The starting design is a 63-residue, three-helix minibinder that lays its first helix against an acyl-coenzyme A thioesterase 13-like protein from Atheta coriaria. Structures and outcomes here are all computed, so every effect on binding is a prediction and none is a measurement.

Target sequence: MAATTKAVSAIRNYLKNCSGFESILKNIKIISAGNGTCLAEYKVEQNATNVLGSLHGGFTATLVDATSTYALYCDQDEITPSVSLDMHMTYMKAANLGDEILIDAKTMRAGKNLAYLRVEVKNKQTGDLLAQALHTRFLLSEKSY

Starting design: MTEEEEDRILKNIFFFMLMQVDAENPGDSLEAKQEKVRKYFPSDDEYEKIKNLYLASVEEANQ

Modelled complex:
């Protein structure tokens, strides 16, 4: 693995220390972030499984939401706060407890008002496509902080 | 990736983190909220550099 960028380190530290909803993602590993992309890795834990023992679809959607948001912030010249308008998930193959998965998020287009992200979720070892998503975010008016 | 591109990305991440800290700490001063972002950076020097880039951007936008 090449040296971790400062952006990767900052996102990792945020997830390790945050107390809000994203704290359920504290055990994901951000592999790379930059150029409108974010690549993360997750080993499926018991608390992320559904009643069938497979990775919960809602947890997968949360991974998609978070990683695509980080990808977007790595694409823009200036930050614009944003909210989700639409997330379309397609689940193709189950992941099981202990599987290692890759979440590969990419900014497809970021305009003035809307950003379009694509995410692929794959089994790390086999390369199988487990899920894919299209995420549309609404870019809010700039606000001073 | 150039240092300038990395710094721009880190400035964007600083603002994202500040928004999260703001939502979690509505009673804190702006300075206290900014200070709470320090722990997300690998060093105090990096934090200070990126905070100053962020503040400069805010100052320019308010003109």
């Amino acid at each position: 693995m090449a040296a971790t960028t400062k952006a990767v380190s900052a996102i990792r530290n945020y997830l390790k220390n945050c107390s809000g909803f994203e704290s359920i993602l504290k055990n994901i590993k951000i592999i790379s972030a930059g150029n409108g992309t974010c690549l993360a890795e997750y080993k499926v834990e018991q608390n992320a499984t559904n009643v069938l023992g497979s990775l919960h679809g809602g947890f997968t959607a949360t991974l998609v939401d978070a990683t695509s948001t980080y990808a977007l912030y790595c694409d823009q010249d200036e930050i614009t706060p944003s909210v989700s308008l639409d997330m379309h998930m397609t689940y193709m193959k189950a992941a099981n407890l202990g599987d290692e998965i890759l979440i590969d998020a990419k900014t497809m287009r970021a305009g003035k008002n809307l950003a379009y992200l694509r995410v692929e979720v794959k089994n790390k070892q086999t390369g199988d496509l487990l899920a894919q998503a299209l995420h549309t975010r609404f870019l809010l008016s700039e606000k001073s902080y | 990736m150039t240092e300038e591109e990395e710094d721009r990305i880190l400035k964007n991440i600083f603002f994202f983190m500040l928004m999260q800290v703001d939502a979690e700490n509505p009673g804190d001063s702006l300075e206290a909220k900014q200070e709470k972002v320090r722990k997300y950076f690998p060093s105090d020097d990096e934090y200070e550099k990126i905070k100053n880039l962020y503040l400069a951007s805010v100052e320019e936008a308010n003109q």

Along that helix, binder L10, I13 and M17 cover target K6, A7, A10, I11 and Y14, while binder F16 sits among target Y14, Y70 and Y73. Binder N12 and F15 meet the target loop around I79. From the second helix, binder Y40 reaches target N13, Y14 and N17. Each mutant is compared with the working design, the best one so far.

## Mutant 1

What do R8Y, N12E, F15Y and K39N do together?

Prediction: The modelled interaction gets weaker, and the starting design stays. Before the swaps, binder R8 rests on target D77, N12 hydrogen-bonds to the backbone of target Y73, Q76 and I79, and F15 lies against target I79, P81 and Y145. Glutamate may suit that acidic loop poorly, but the mutant has no reliable placement and no swap can be singled out.

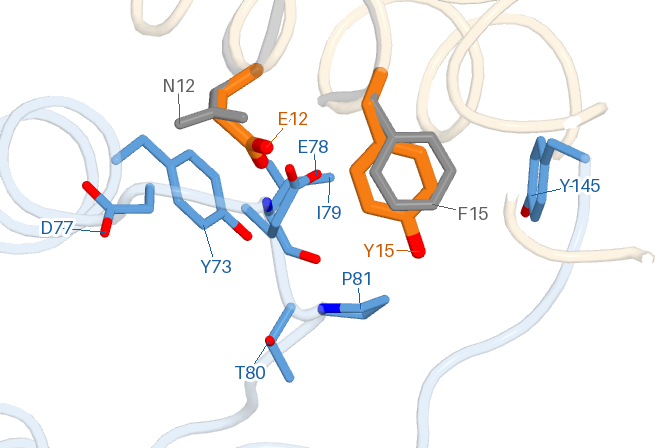
N12E and F15Y near target Y73, I79 and P81, overlaid on the earlier pose, with old side chains gray, new ones orange and target residues blue. Throughout, dashed lines are the polar contacts of just the one model drawn; the discussion ignores those that don't recur across predictions.

## Mutant 2

How does the binder fare with E6K and Y40M?

Prediction: The pair is disfavored by the calculation and dropped. Binder E6 lies against target K6, so a lysine there could bring repulsion, while methionine removes the ring that meets target Y14. Either might matter, as the model cannot place this mutant with confidence.

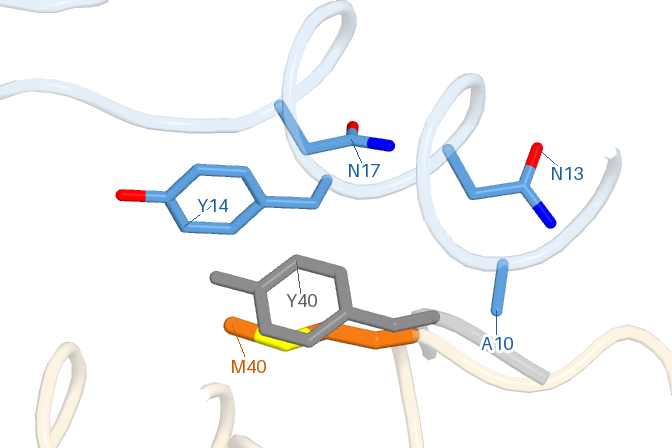
Y40M beside target N13, Y14 and N17, overlaid on the earlier pose.

## Mutant 3

What follows from E6A with R8H?

Prediction: This mutant scores below the working design and is set aside. The swaps remove a negative charge beside target K6 and most of a positive charge beside target D77. Poorer charge matching is plausible, though the new pose is too uncertain to show it.

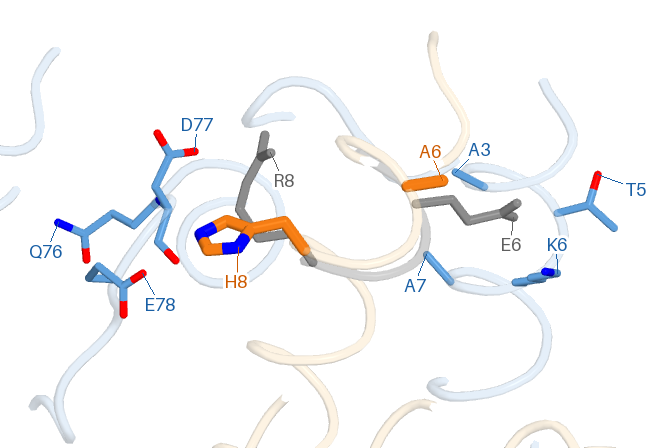
R8H and E6A near target K6 and D77.

## Mutant 4

Does P42N, in a binder loop, make a difference?

Prediction: It is predicted to be harmful, so proline stays. The proline only grazes target N13, and the mutant has no dependable pose, leaving the contacts unable to explain the loss.

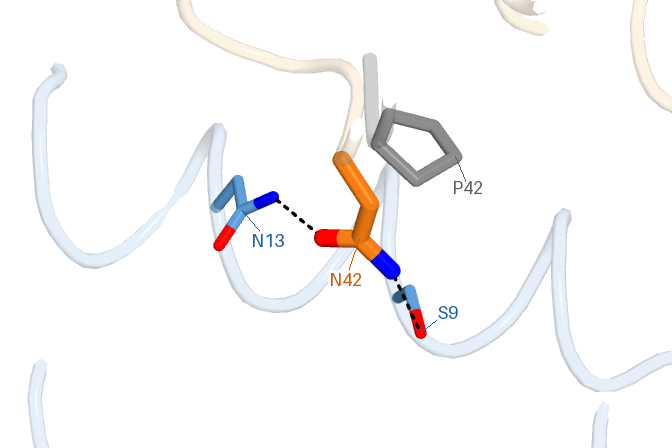
P42N beside target S9 and N13.

## Mutant 5

What is the effect of I13A, F16L and L18I?

Prediction: The mutant is predicted to bind more weakly and is not kept. Binder I13 covers target A7 and I11, F16 meets three target tyrosines, and L18 has no lasting contact. Shrinking two central side chains at once may leave too little packing, but the resulting arrangement is unresolved.

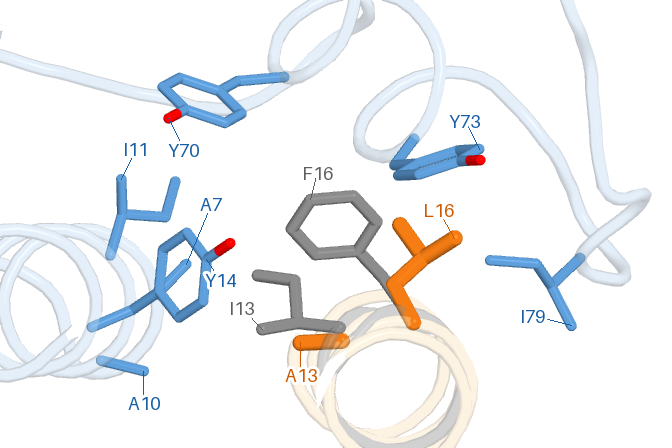
F16L and I13A near target A7, I11, Y14 and Y73, overlaid on the earlier pose.

## Mutant 6

What happens with P42D?

Prediction: The modelled interaction gets stronger, and D42 joins the working design. Where proline brushed target N13, aspartate hydrogen-bonds to both target S9 and N13. Since the similarly sized asparagine was disfavored, the charged carboxylate is probably what suits these polar partners. Elsewhere, binder E5 and I9 gain contact with target Q76, while binder N12 gives up backbone bonds to target Y73 and Q76.

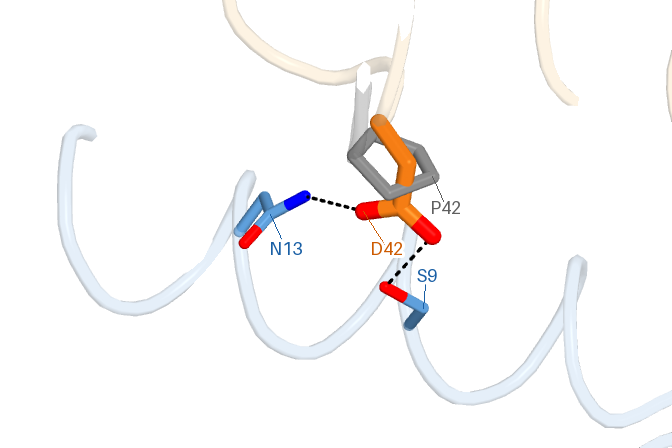
P42D beside target S9 and N13.

## Mutant 7

How do M1Y and N62I, at the binder's two ends, turn out?

Prediction: They score far below the working design and are discarded. Binder M1 only skims target T4, N35 and Q76, and N62 makes no consistent contact. The mutant cannot be placed reliably, and these sparse contacts do not account for so large a drop.

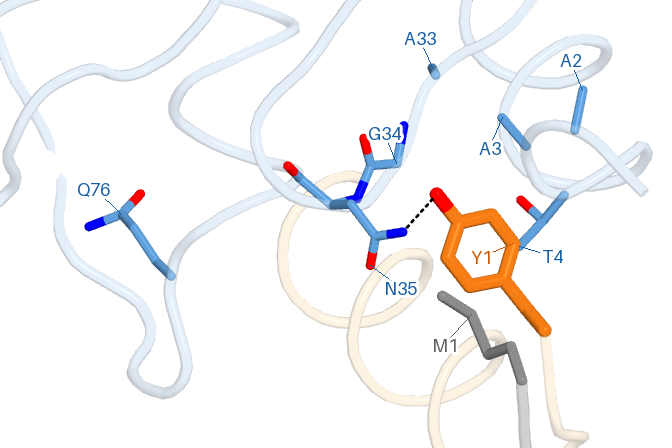
M1Y near target T4, N35 and Q76.

## Mutant 8

What comes of combining I13L and F16H?

Prediction: The combination is favored by the calculation and carried forward. Binder I13 touches only target A7 in the preceding model, whereas leucine also reaches I11. Histidine gives up phenylalanine's contacts with target T69 and Y70, keeps Y14 and Y73, and adds a hydrogen bond to target E22. A polar ring may suit a site with both tyrosines and an acid, although the two swaps share the credit.

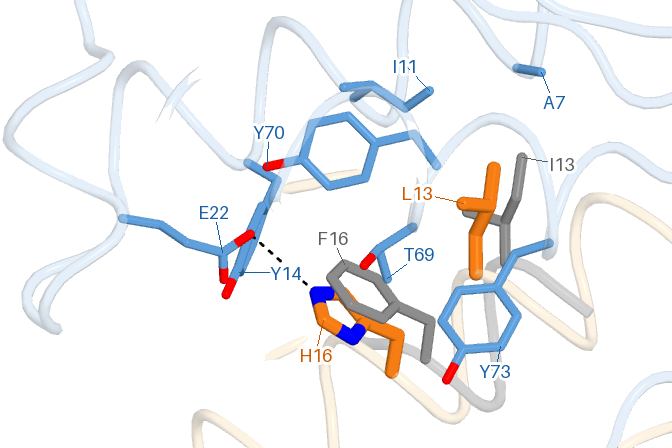
F16H and I13L among target A7, I11, Y14, E22 and Y73.

## Mutant 9

What does H16R do alone?

Prediction: The modelled interaction gets much weaker, so histidine remains. Arginine forms a salt bridge with target E22 and still touches Y73, but loses histidine's contact with target Y14. The long, charged side chain may fit this site poorly, at a cost the salt bridge does not repay.

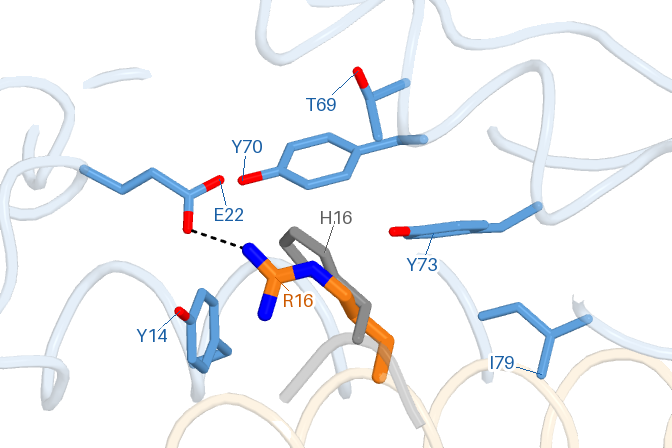
H16R among target Y14, E22 and Y73.

## Mutant 10

Where do K39L and F41T leave the design?

Prediction: It is predicted to bind much more weakly, and neither swap is kept. Binder K39 rests on target N17, while F41 hardly reaches target N13. The swaps might disturb the stretch that presents binder Y40 and D42, but there is no trustworthy pose to check this against.

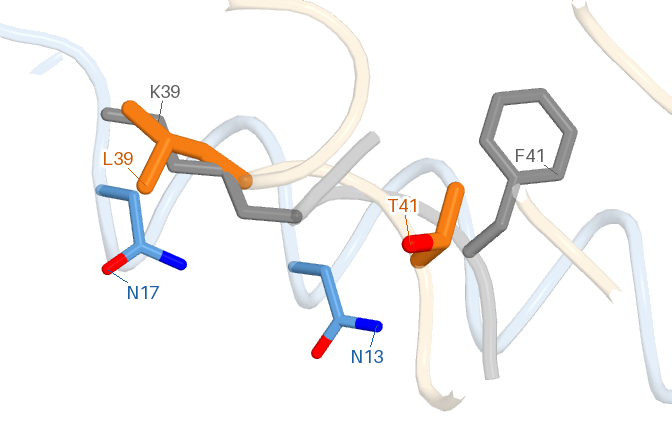
K39L and F41T near target N13 and N17.

## Mutant 11

What is the result of E5D with E6L?

Prediction: The pair is strongly disfavored by the calculation and left behind. Binder E5 touches target Q76, and E6 now forms a salt bridge with target K6. Aspartate shortens the first side chain, and leucine cannot supply the second's charge. Either could contribute, and the mutant's position is uncertain.

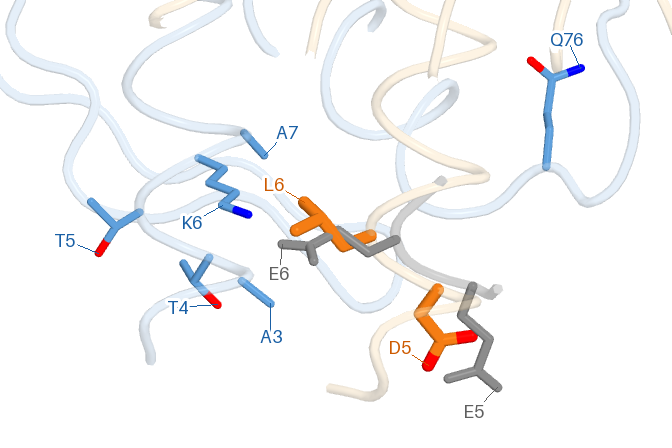
E6L and E5D near target K6 and Q76.

## Mutant 12

How do E5V and M17F compare with the working design?

Prediction: They score above it and are both adopted. Valine keeps the contact with target Q76, and phenylalanine covers target A10 and Y14 as methionine did. A rigid ring may fit that nonpolar patch better, but unchanged partners do not explain the gain. Binder H16 even loses its contacts with target Y14 and E22.

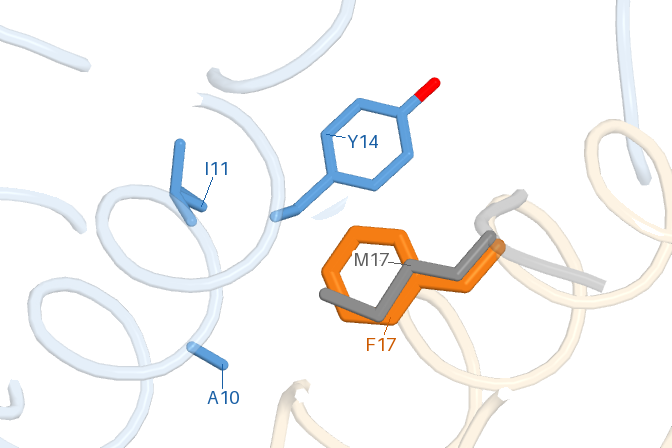
M17F against target A10, I11 and Y14.

## Mutant 13

What changes with H16A, E24D and Q34L?

Prediction: The set is predicted to be harmless but no better, so the working design stands. Alanine still touches target Y73, histidine's only partner at this stage. Binder D24 loses glutamate's hydrogen bonds to target S19 and G20, and L34 gives up a faint contact with target Y145. Position 16 apparently can accept a small side chain in this setting.

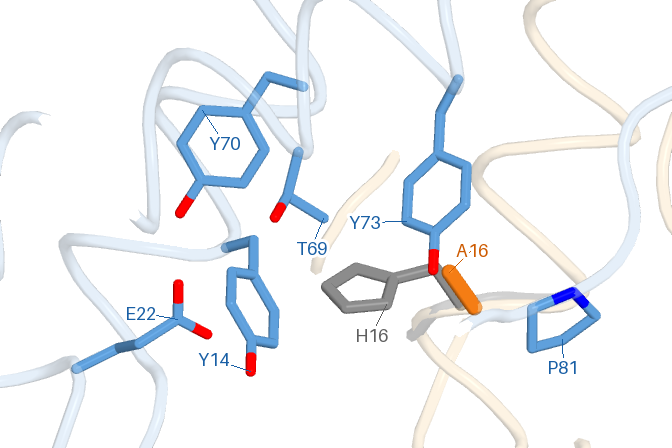
H16A near target Y14, E22 and Y73.

## Mutant 14

What do E6D, F15V and F17K bring?

Prediction: This mutant scores far below the working design and is rejected. Aspartate shortens the binder's reach toward target T4 and K6, valine removes the ring on target P81, and lysine puts charge where a ring covers target A10 and Y14. All are plausible costs, which the unsettled pose cannot separate.

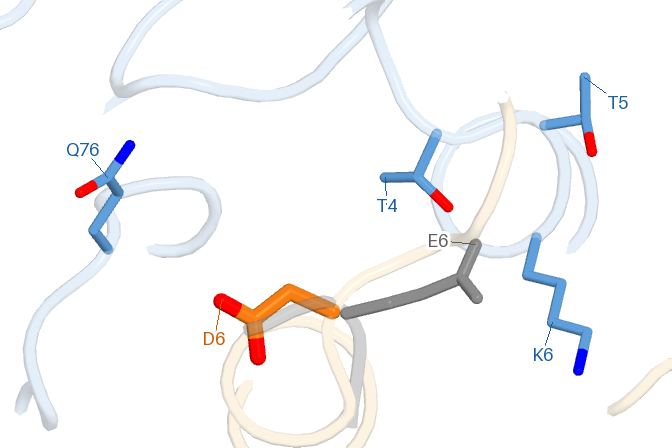
E6D near target T4 and K6, overlaid on the earlier pose.

## Mutant 15

How does the design respond to V5E, K11R and E46L?

Prediction: It is predicted to bind more tightly and keeps all three, restoring the original E5, which no longer holds target Q76. Binder R11 trades lysine's salt bridge with target E78 for a hydrogen bond to the D77 backbone and contact with I79. Binder L46 replaces a salt bridge to target K6 with packing. Meanwhile binder R8 pairs with target D77, and binder E6 bonds to the backbone of target K6 and A7. The gain may come from this wider rearrangement.

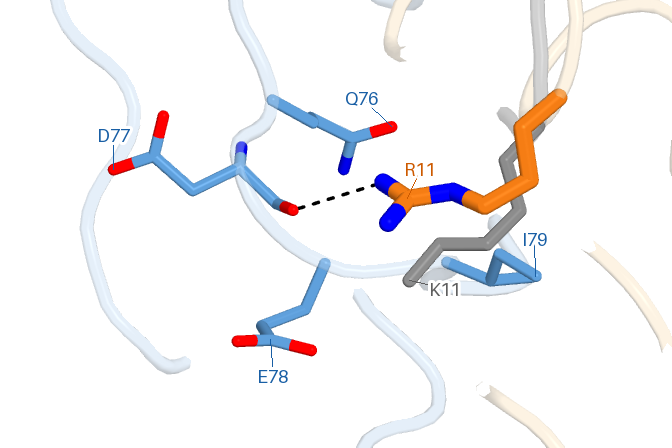
K11R beside target D77, E78 and I79.

## Mutant 16

What happens when E6D, L10F, F15N and Y40F arrive together?

Prediction: The modelled interaction gets far weaker, and the working design is unchanged. The swaps shorten binder E6 and enlarge L10, both beside target K6 and A7. They also remove the ring on target I79 and P81 and the tyrosine hydroxyl near target N17. With no convincing placement, the cause remains open.

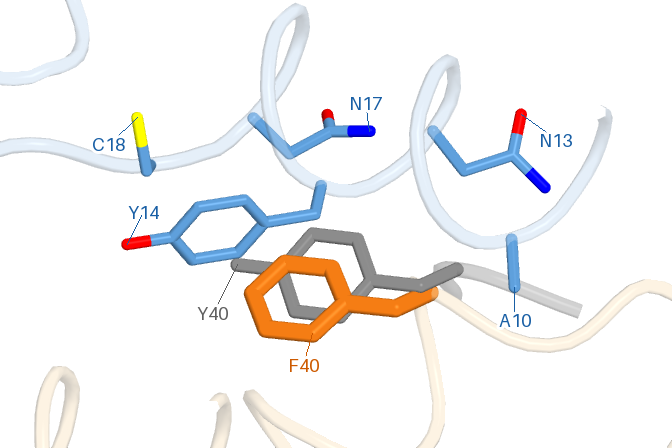
Y40F beside target N13, Y14 and N17.

## Mutant 17

What is the combined effect of Q20R, D22A, E24D and A61R?

Prediction: The set is predicted to be helpful and enters the working design. Binder R61 hydrogen-bonds to the backbone of target I79 and touches E142, where alanine had no steady partner. Binder R20 retains target Y14, D24 keeps the bond to target S19 but loses G20, and position 22 stays out of contact. The new reach from the third helix is an appealing explanation, though it is not tested alone.

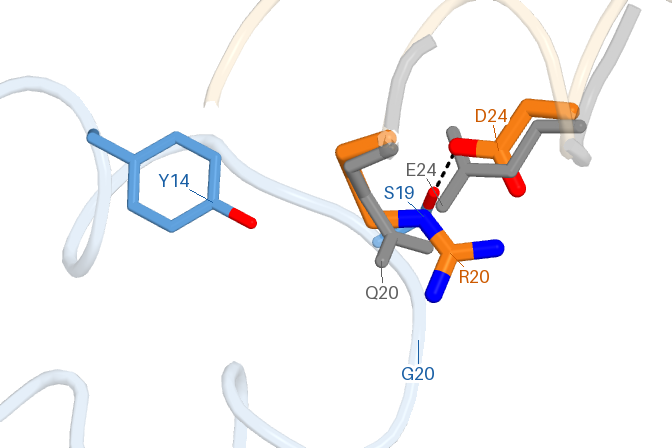
Q20R and E24D near target Y14, S19 and G20.

## Mutant 18

What do R11E and R20Y do?

Prediction: They are strongly disfavored by the calculation, so both arginines stay. Binder E11 loses arginine's hold on target D77 and I79, perhaps because that acidic loop repels it. Binder Y20 still meets target Y14. The pose shifts, and binder E6 exchanges its bonds to target T5, K6 and A7 for one to T4.

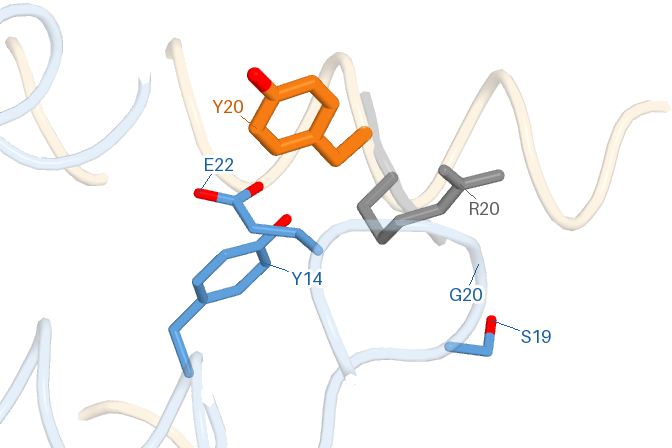
R20Y near target Y14, S19 and E22.

## The final design

Mutant 17 is the best overall, scoring far above the start with a confidently modelled interface. It carries K11R, I13L, F16H, M17F, Q20R, D22A, E24D, P42D, E46L and A61R.

Final sequence: MTEEEEDRILRNLFFHFLMRVAADNPGDSLEAKQEKVRKYFDSDDLYEKIKNLYLASVEERNQ

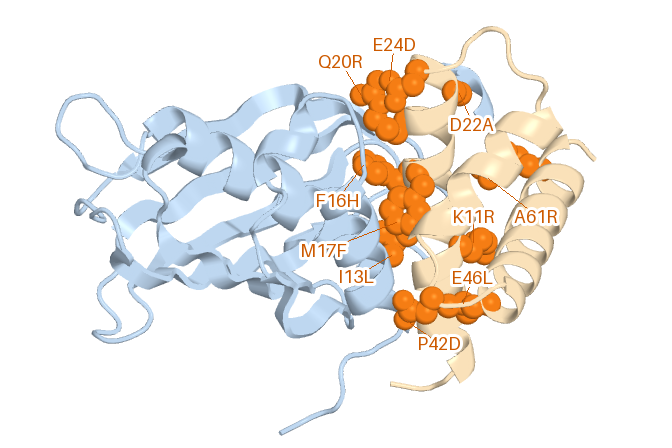
The whole final complex, with the target pale blue, the binder pale orange and side chains that differ from the start as orange spheres.

## What the target wants

The predictions favor a first helix with nonpolar L10, L13, F15 and F17 covering target A7, A10, I11, Y14 and P81. Binder H16 touches target Y14 and Y73 and, in the final model, again bonds to E22. Alanine seems tolerable at that position, whereas arginine is strongly disfavored.

Around this core, they favor polar side chains matched to their partners: binder E6 at the start of the target's first helix, N12 along the backbone of target Y73 and Q76, and arginines at 11 and 61 near target D77, I79 and E142. Binder Y40 adds a ring against target Y14 and N17. Aspartate at 42, facing target S9 and N13, is the only gain traced to a single swap, and asparagine does not substitute for it.

The calculations discourage placing acids at binder positions 11 and 12 or replacing binder E6, F15 or Y40. Those warnings are tentative, because each comes from mutants carrying several swaps.